# Minibinder edits at a helical surface of MntR

A histidine near the C-terminus of the transcriptional regulator MntR marks the site studied here, lying between a hydrophobic patch and a cluster of charged side chains. The binder was a 74-residue helical minibinder. All structures and binding outcomes were computed predictions, and none was measured experimentally.

Target sequence: MKRARSSPASRRVPVRRGHSERRRNDHSQELAQDYVEMIAELIARNGEARLVDLARGLGVTHVTAGQTLRRLQSRGLVTTQPYRSIFLTSAGRSLAKESRERHDLVVRFLMALGVPAGVAESDAEGIEHHVSPETLAAFEKYLRRM

Starting binder: QNSFYFGALGEGDQEAFRAFIEMLKLFRENKRRRKRRRKKKGGGDAEEEEEEETALLREFLRLFARFLREIAAQ

Predicted starting complex, target first:
């Protein structure tokens, strides 16, 4: 009995995965961006951002959202108070603005290619953290020529 | 509304954009499959697959950005 053969030669890229600090830092940065963007959106939409709405919007538990907010507060991005709304600091607002602008640019590029708006929003969320500033500039330049 | 701009591109350029859209679809579908496997089993293989796929996505985006810059320069 014969087995299928594996693929031919590959230029083995020595990717060092598993460095815990680098992966934790990447995930932490991505979480911060997602959180401040959602907080800014809730404030714009509802006039305030509350933990229950943030947790629902991000698809996490209240405990998880609360733990992340504590870390964001220690980083100077948000402030929280008992029985009060969540607020963005100046640094938090700047990060939210940058994250929102990147998201919107990716969405606009995808829609310009014919992707329906709902799918474009979802795809943008899935890839936006992997789009470099140089790639974003290329997207923006293409959109200007349209 | 914007379909006329896409249609003005040459056939090879249109195929590059379609390939990009198909890559996004595959990336999304594979992410959903990995999420289901993590729920049924601890996800060592799923995590490694995700990292490899993310690296490929970044490389594709770099090459696609180069393509975009080249057509913009014409």
């Amino acid at each position: 009995m014969k087995r299928a053969r594996s693929s031919p030669a590959s230029r083995r890229v020595p990717v060092r995965r598993g460095h815990s600090e680098r992966r934790r830092n990447d995930h932490s940065q991505e979480l911060a961006q997602d959180y401040v963007e959602m907080i800014a959106e809730l404030i714009a939409r509802n006039g305030e951002a509350r933990l229950v709405d943030l947790a629902r919007g991000l698809g996490v538990t209240h405990v998880t959202a609360g733990q992340t907010l504590r870390r964001l507060q220690s980083r100077g991005l948000v402030t929280t108070q008992p029985y009060r709304s969540i607020f963005l600091t100046s640094a938090g607002r700047s990060l939210a603005k940058e994250s929102r602008e990147r998201h919107d640019l990716v969405v606009r590029f995808l829609m310009a290619l014919g992707v329906p708006a709902g799918v474009a929003e979802s795809d943008a969320e899935g890839i936006e953290h992997h789009v470099s500033p140089e790639t974003l500039a290329a997207f923006e330049k293409y959109l200007r020529r349209m | 509304q914007n379909s006329f701009y896409f249609g003005a591109l040459g056939e090879g350029d249109q195929e590059a954009f379609r390939a990009f859209i198909e890559m996004l679809k595959l990336f999304r579908e594979n992410k959903r499959r990995r999420k289901r496997r993590r729920k049924k089993k601890g996800g060592g293989d799923a995590e490694e697959e995700e990292e490899e796929e993310t690296a490929l996505l970044r490389e594709f985006l770099r090459l696609f950005a180069r393509f975009l810059r080249e057509i913009a320069a014409q």

In the starting model, binder helix 2 lay against target F109, L110, L113 and I127. Helix 3 ran from target R23, past that histidine, H130, to Y142 and R145. Each trial edited the current lead, initially the starting binder.

## Trial 1: E52D+A65M

The binder received E52D+A65M, and predicted binding declined sharply. No reliable complex emerged. On helix 3, E52 had made no lasting contact, whereas A65 had rested against target T135, where methionine may have been too long to fit.

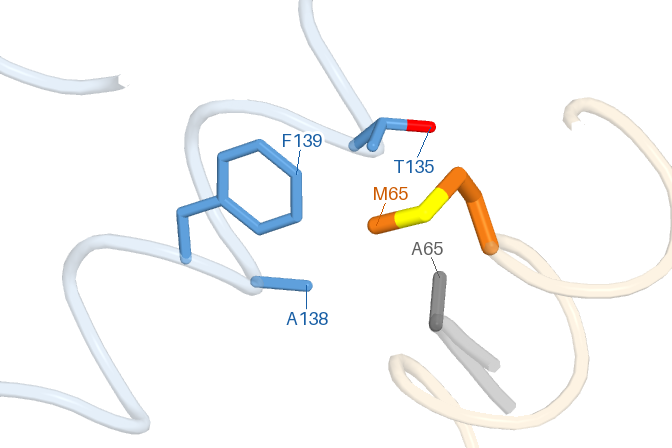
A65M beside target T135, A138 and F139, with the old side chain gray, the new one orange and target residues blue. The close-ups each come from a single predicted structure, whose polar contacts are dashed; the text goes by what most predictions agree on, which may be fewer bonds.

## Trial 2: Q1N+S3L+K31R+I71L

The prediction placed Q1N+S3L+K31R+I71L above the current lead. Binder positions 1 and 3 stayed off the interface, and R31 grazed target G126 as K31 had. I71 had packed against target Y142, while L71 only brushed Y142 and R145, and binder E47 lost its salt bridge to target R23. These contacts did not explain the gain. All four edits were carried forward.

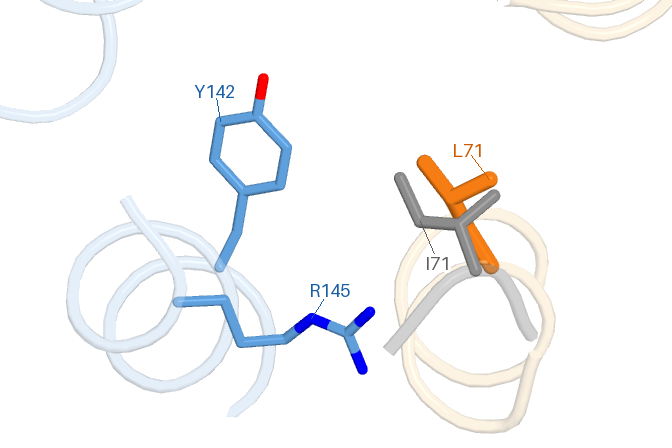
I71L beside target Y142 and R145.

## Trial 3: F67L+A72F

F67L+A72F was expected to make binding much weaker. The model could not place the variant with confidence. Binder F67 had no steady target contact but may have supported the fold. A72, near the end of helix 3, had met target K141 and R145, where a rigid ring may have fitted poorly.

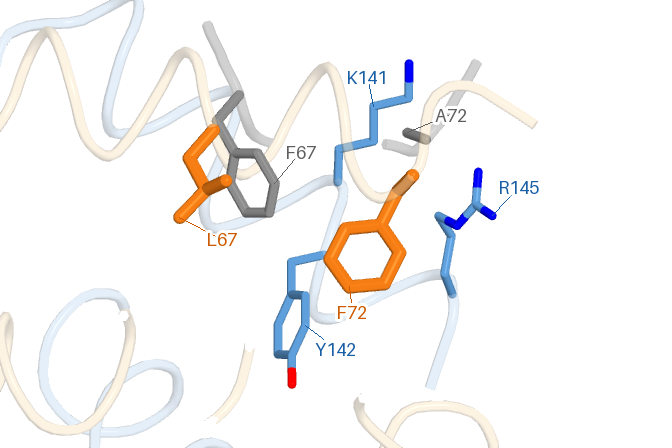
A72F and F67L with target K141, Y142 and R145.

## Trial 4: R28N+R58T

On this prediction, R28N+R58T would weaken binding greatly. Binder R28, on helix 2, had formed a salt bridge with target D123. R58, on helix 3, had formed one with target D26 while packing against and hydrogen bonding to H130. The new pose was uncertain, but short, neutral side chains could not supply either ion pair.

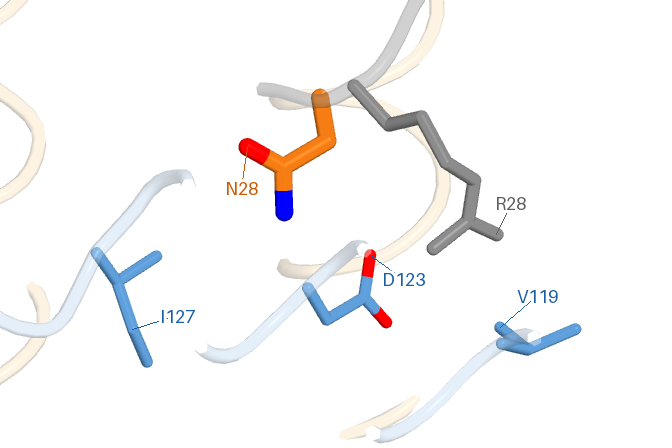
R28N, laid onto the earlier pose, with target V119, D123 and I127.

## Trial 5: L61W+F64M

With L61W+F64M, the predicted outcome was a steep decline. No dependable pose was found. In mid-helix 3, L61 had contacted target H130 and V131, and F64 had contacted F109 and F139. Tryptophan may have crowded the first site, or methionine may have filled the aromatic second site poorly.

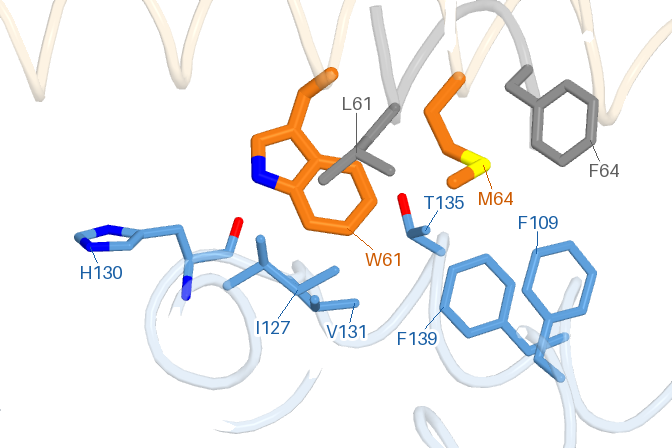
L61W and F64M with target F109, H130, V131 and F139.

## Trial 6: F17M+E51Y

F17M+E51Y ranked above the current lead in predicted binding. Binder M17 kept the contacts of F17 with target L113 and Y142. E51 had only skimmed target R23, whereas Y51 packed against both H19 and R23, partners that can stack with an aromatic ring. Binder E48 also gained a salt bridge to R23, and L71 settled against Y142. The added contacts plausibly helped, though neither edit was isolated. Both were retained.

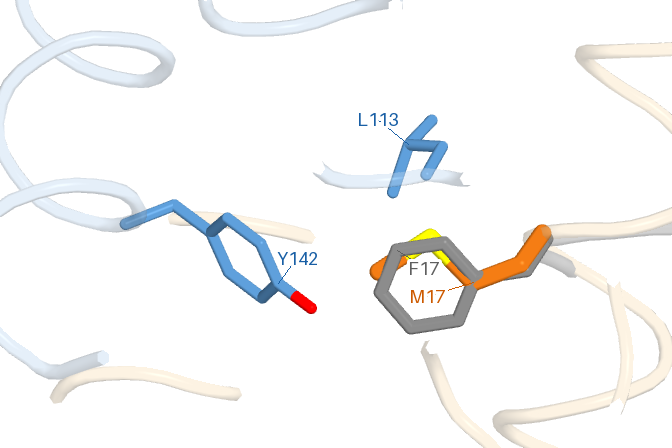
F17M beside target L113 and Y142.

## Trial 7: F20W+F27E+R28K+R58H

There was reason to expect far weaker binding from F20W+F27E+R28K+R58H. The complex was poorly defined. On helix 2, F20 had covered target F109, L110 and L113, and F27 had covered G126 and I127. The edits enlarged one ring, put a charge against nonpolar surface and replaced both salt-bridging arginines, any of which could have been costly.

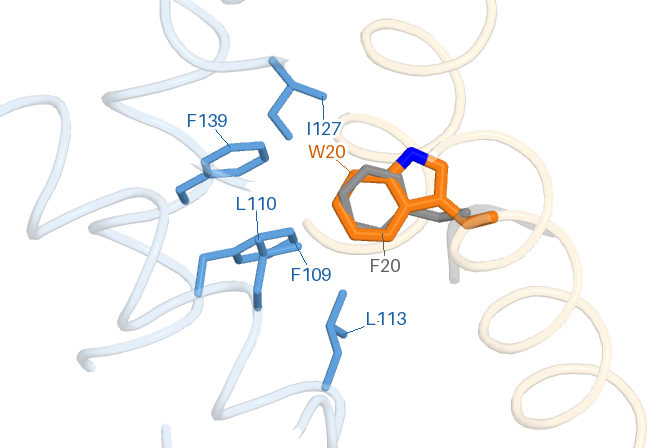
F20W with target F109, L110 and L113.

## Trial 8: N2L+A65G

N2L+A65G would, by prediction, strengthen binding. Binder N2 had grazed target L113, G114 and V115, while L2 made no persistent contact. G65 only lightly touched target T135 and A138, but binder L61 gained a backbone hydrogen bond to T135. Removing the methyl group at 65 may have let helix 3 approach more closely. Both edits entered the current lead.

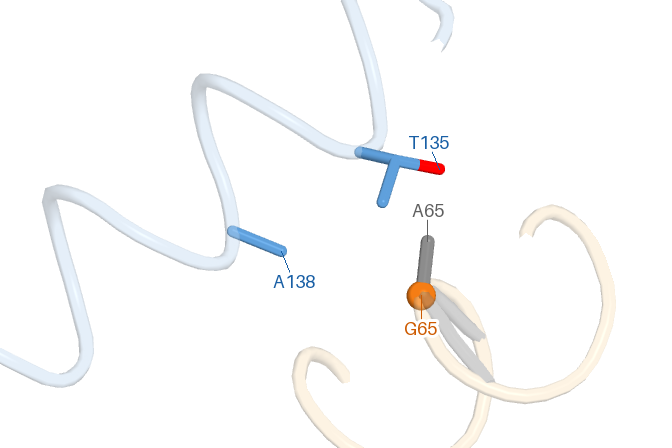
A65G beside target T135 and A138.

## Trial 9: F27A+R31Q

After F27A+R31Q, predicted binding fell steeply. The variant had no trustworthy placement. Binder R31 had scarcely reached target G126, so the likelier cause was loss of the F27 ring, which had covered G126 and I127. A target glycine leaves room that a ring can fill and alanine cannot.

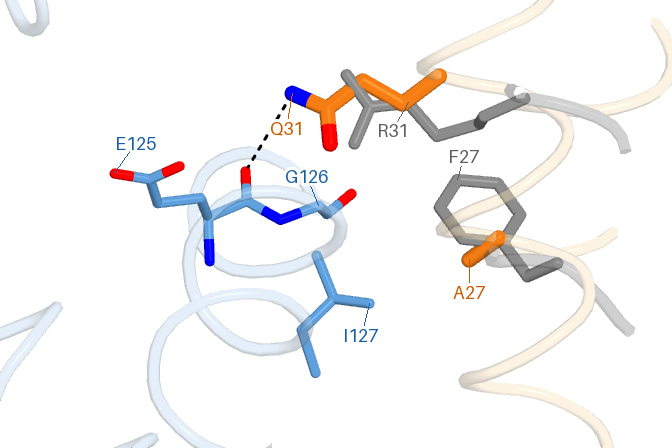
F27A and R31Q with target E125, G126 and I127.

## Trial 10: F27Y+Y51W

The model put F27Y+Y51W about level with the current lead. Binder Y27 preserved the packing against target G126 and I127 and added a hydrogen bond to the G126 backbone. W51 met target H19 and R23 as Y51 had. Both sites appeared to tolerate another aromatic, but the pair was not adopted.

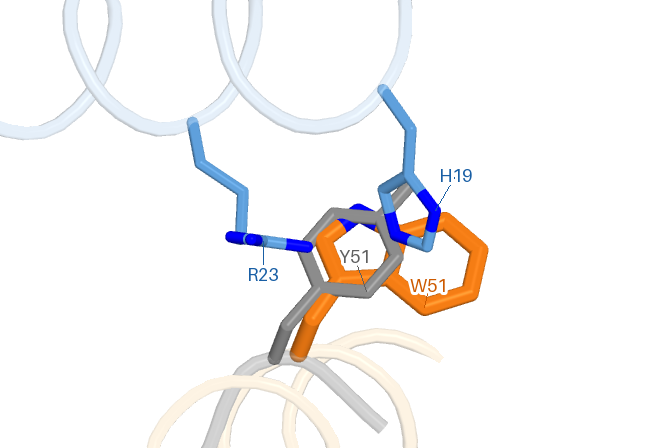
Y51W beside target H19 and R23.

## Trial 11: F27Y+R31Y+Y51E+L61P

Much weaker binding was expected with F27Y+R31Y+Y51E+L61P. No convincing pose resulted. Binder Y27 and E51 had each appeared in well-defined complexes, and R31 was peripheral. Proline was the main suspect, since it would probably distort helix 3 where L61 had engaged target H130, V131 and T135.

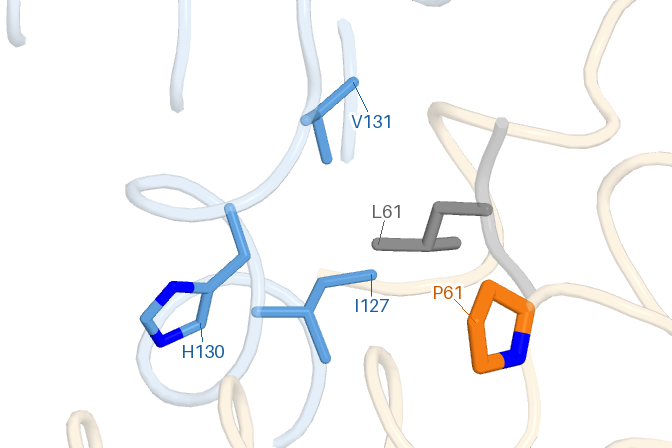
L61P, laid onto the earlier pose, with target I127, H130 and V131.

## Trial 12: F20Y+E47K

On this prediction, F20Y+E47K would make binding far weaker. The binder's position became uncertain. Tyrosine may have buried a hydroxyl among target F109, L110 and L113, where F20 had sat. Binder E47 had been just within reach of target R23, which a lysine could repel.

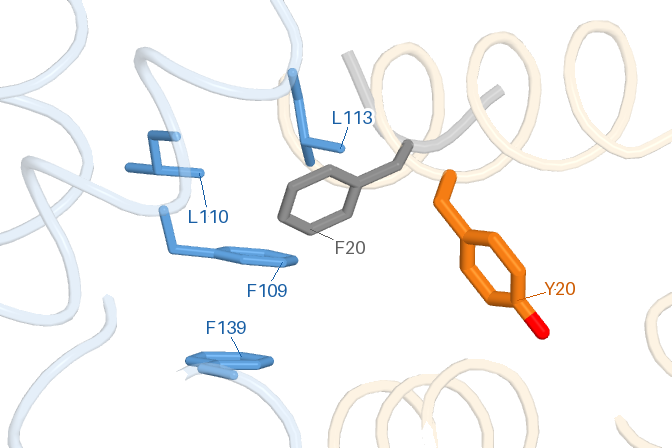
F20Y with target F109, L110, L113 and F139.

## Trial 13: R28M+R58N+F64L+L68Y

The edits R28M+R58N+F64L+L68Y brought a large predicted decline. No reliable arrangement was obtained. They removed the arginines paired with target D123 and, in the current lead, E30. They also shrank binder F64 and put a larger, more polar ring where L68 had fitted against target F109, A138 and F139. The effects could not be separated.

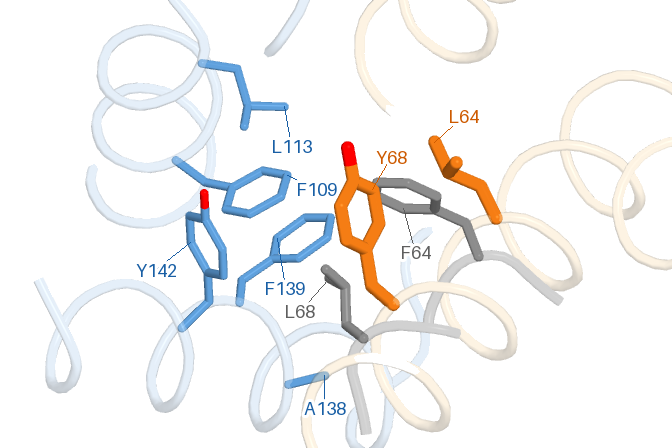
L68Y and F64L, laid onto the earlier pose, with target F109, A138, F139 and Y142.

## Trial 14: E47Q+A72L

E47Q+A72L ranked roughly even with the current lead in predicted binding. Binder Q47 gave up a faint contact with target R23. A72 had packed only against target K141, while L72 also reached A138, Y142 and R145, with a backbone hydrogen bond to R145. Binder L24 gained contact with target L110, but L61 lost its hydrogen bond to T135. Gains and losses may have cancelled, and neither edit was kept.

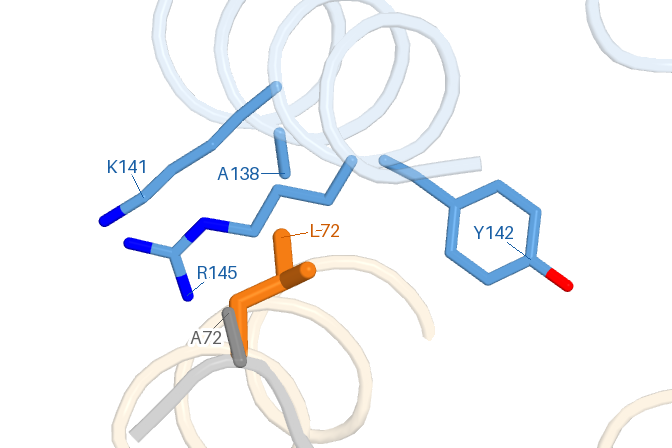
A72L with target A138, K141, Y142 and R145.

## Trial 15: R28Y+G65T

R28Y+G65T was expected to weaken binding substantially. The model settled on no clear pose. Tyrosine could not reproduce the salt bridge from binder R28 to target D123. The branched threonine may also have crowded target T135 and A138, consistent with limited room at binder position 65.

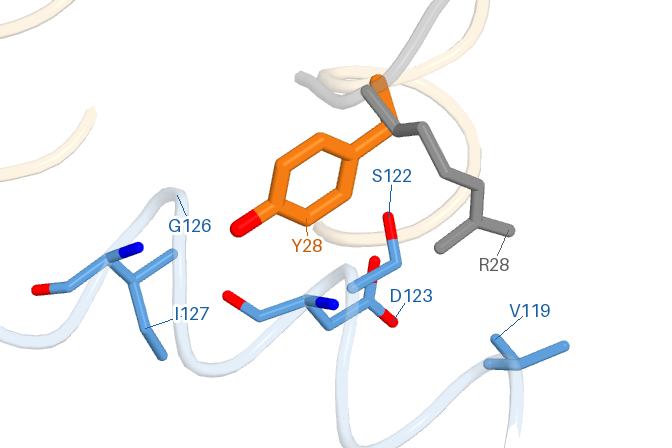
R28Y, laid onto the earlier pose, with target V119, D123 and I127.

## Trial 16: F20W+L57Q+F64L+L71F

By prediction, F20W+L57Q+F64L+L71F would bind far more weakly. Its placement was unreliable. Binder L57, which had packed against target I127 and H130, became polar, and L71, against target Y142, became bulkier. Both phenylalanines facing target F109 changed size too, so the hydrophobic fit was probably disturbed in several places.

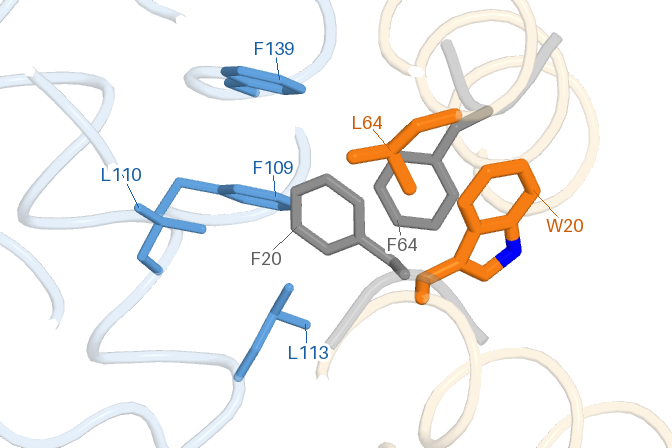
F20W and F64L with target F109, L110, L113 and F139.

## Trial 17: M17F+A19E+Y51A+R58E

For M17F+A19E+Y51A+R58E, the computed outcome was a major decline. No credible complex formed in the model. Binder F17 had been accommodated earlier, and A19 had no steady target contact. More probably, Y51A cost the packing against target H19 and R23, or R58E introduced repulsion near target D26 and E30.

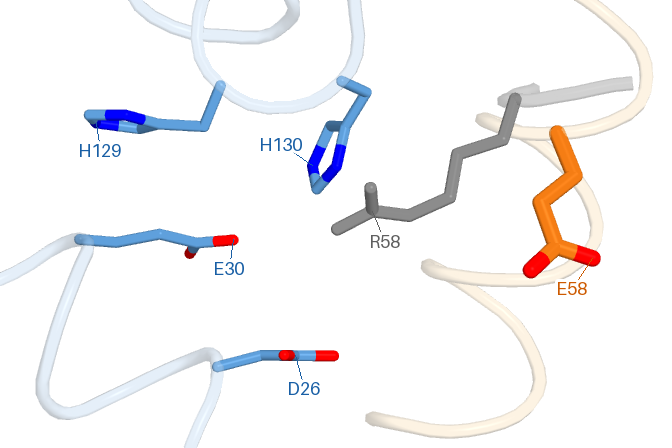
R58E, laid onto the earlier pose, with target D26, E30, H129 and H130.

## Trial 18: F27Y+R58F

The prediction placed F27Y+R58F far below the current lead. The pose was again in doubt. Binder Y27 had been tolerated against target G126 and I127 in trial 10, which pointed to R58F. Phenylalanine might pack against target H130, but could supply neither arginine's hydrogen bond to it nor the salt bridge to E30.

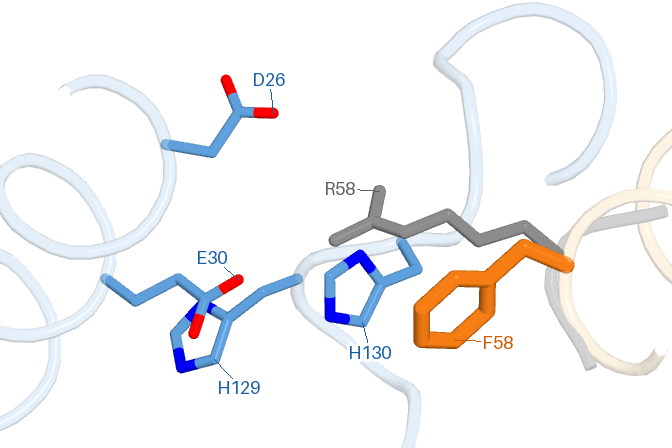
R58F with target D26, E30, H129 and H130.

## Final design

The best design came from trial 8 and carried Q1N+N2L+S3L+F17M+K31R+E51Y+A65G+I71L. Its predicted binding was far better than that of the starting binder, and its interface was modelled with confidence.

Final binder: NLLFYFGALGEGDQEAMRAFIEMLKLFRENRRRRKRRRKKKGGGDAEEEEYEETALLREFLRLFGRFLRELAAQ

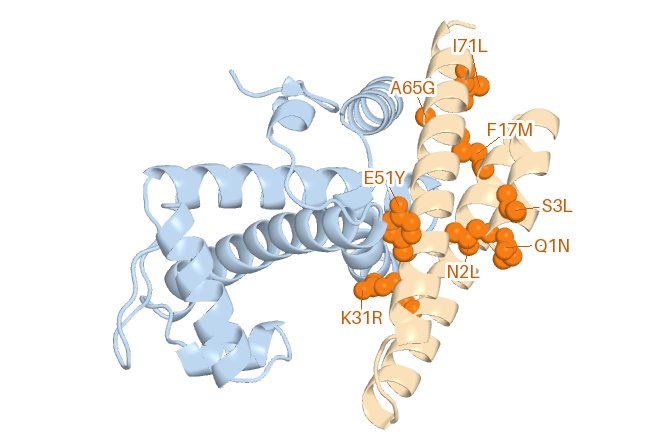
The final complex, with the target pale blue, the binder pale orange and side chains that differ from the start as orange spheres.

## What the target wants from a binder

The predictions favored a closely fitted hydrophobic face, although edits were always combined and single-position preferences remain inferences. Binder F20, F64 and L68 covered the patch around target F109, while L57 and L61 packed against H130. M17, I21, L24 and L71 extended this face. Arginines were favored at binder 28, for target D123, and at 58, for H130 and D26 or E30.

Aromatic rings suited binder 27, over target G126 and I127, and 51, against H19 and R23. Glycine or alanine suited binder 65 beside target T135, and alanine or leucine fitted at 72. The predictions argued against resizing or adding polarity to the central hydrophobic residues, replacing either arginine, removing the ring at 27, adding bulk at 65 and placing proline within helix 3.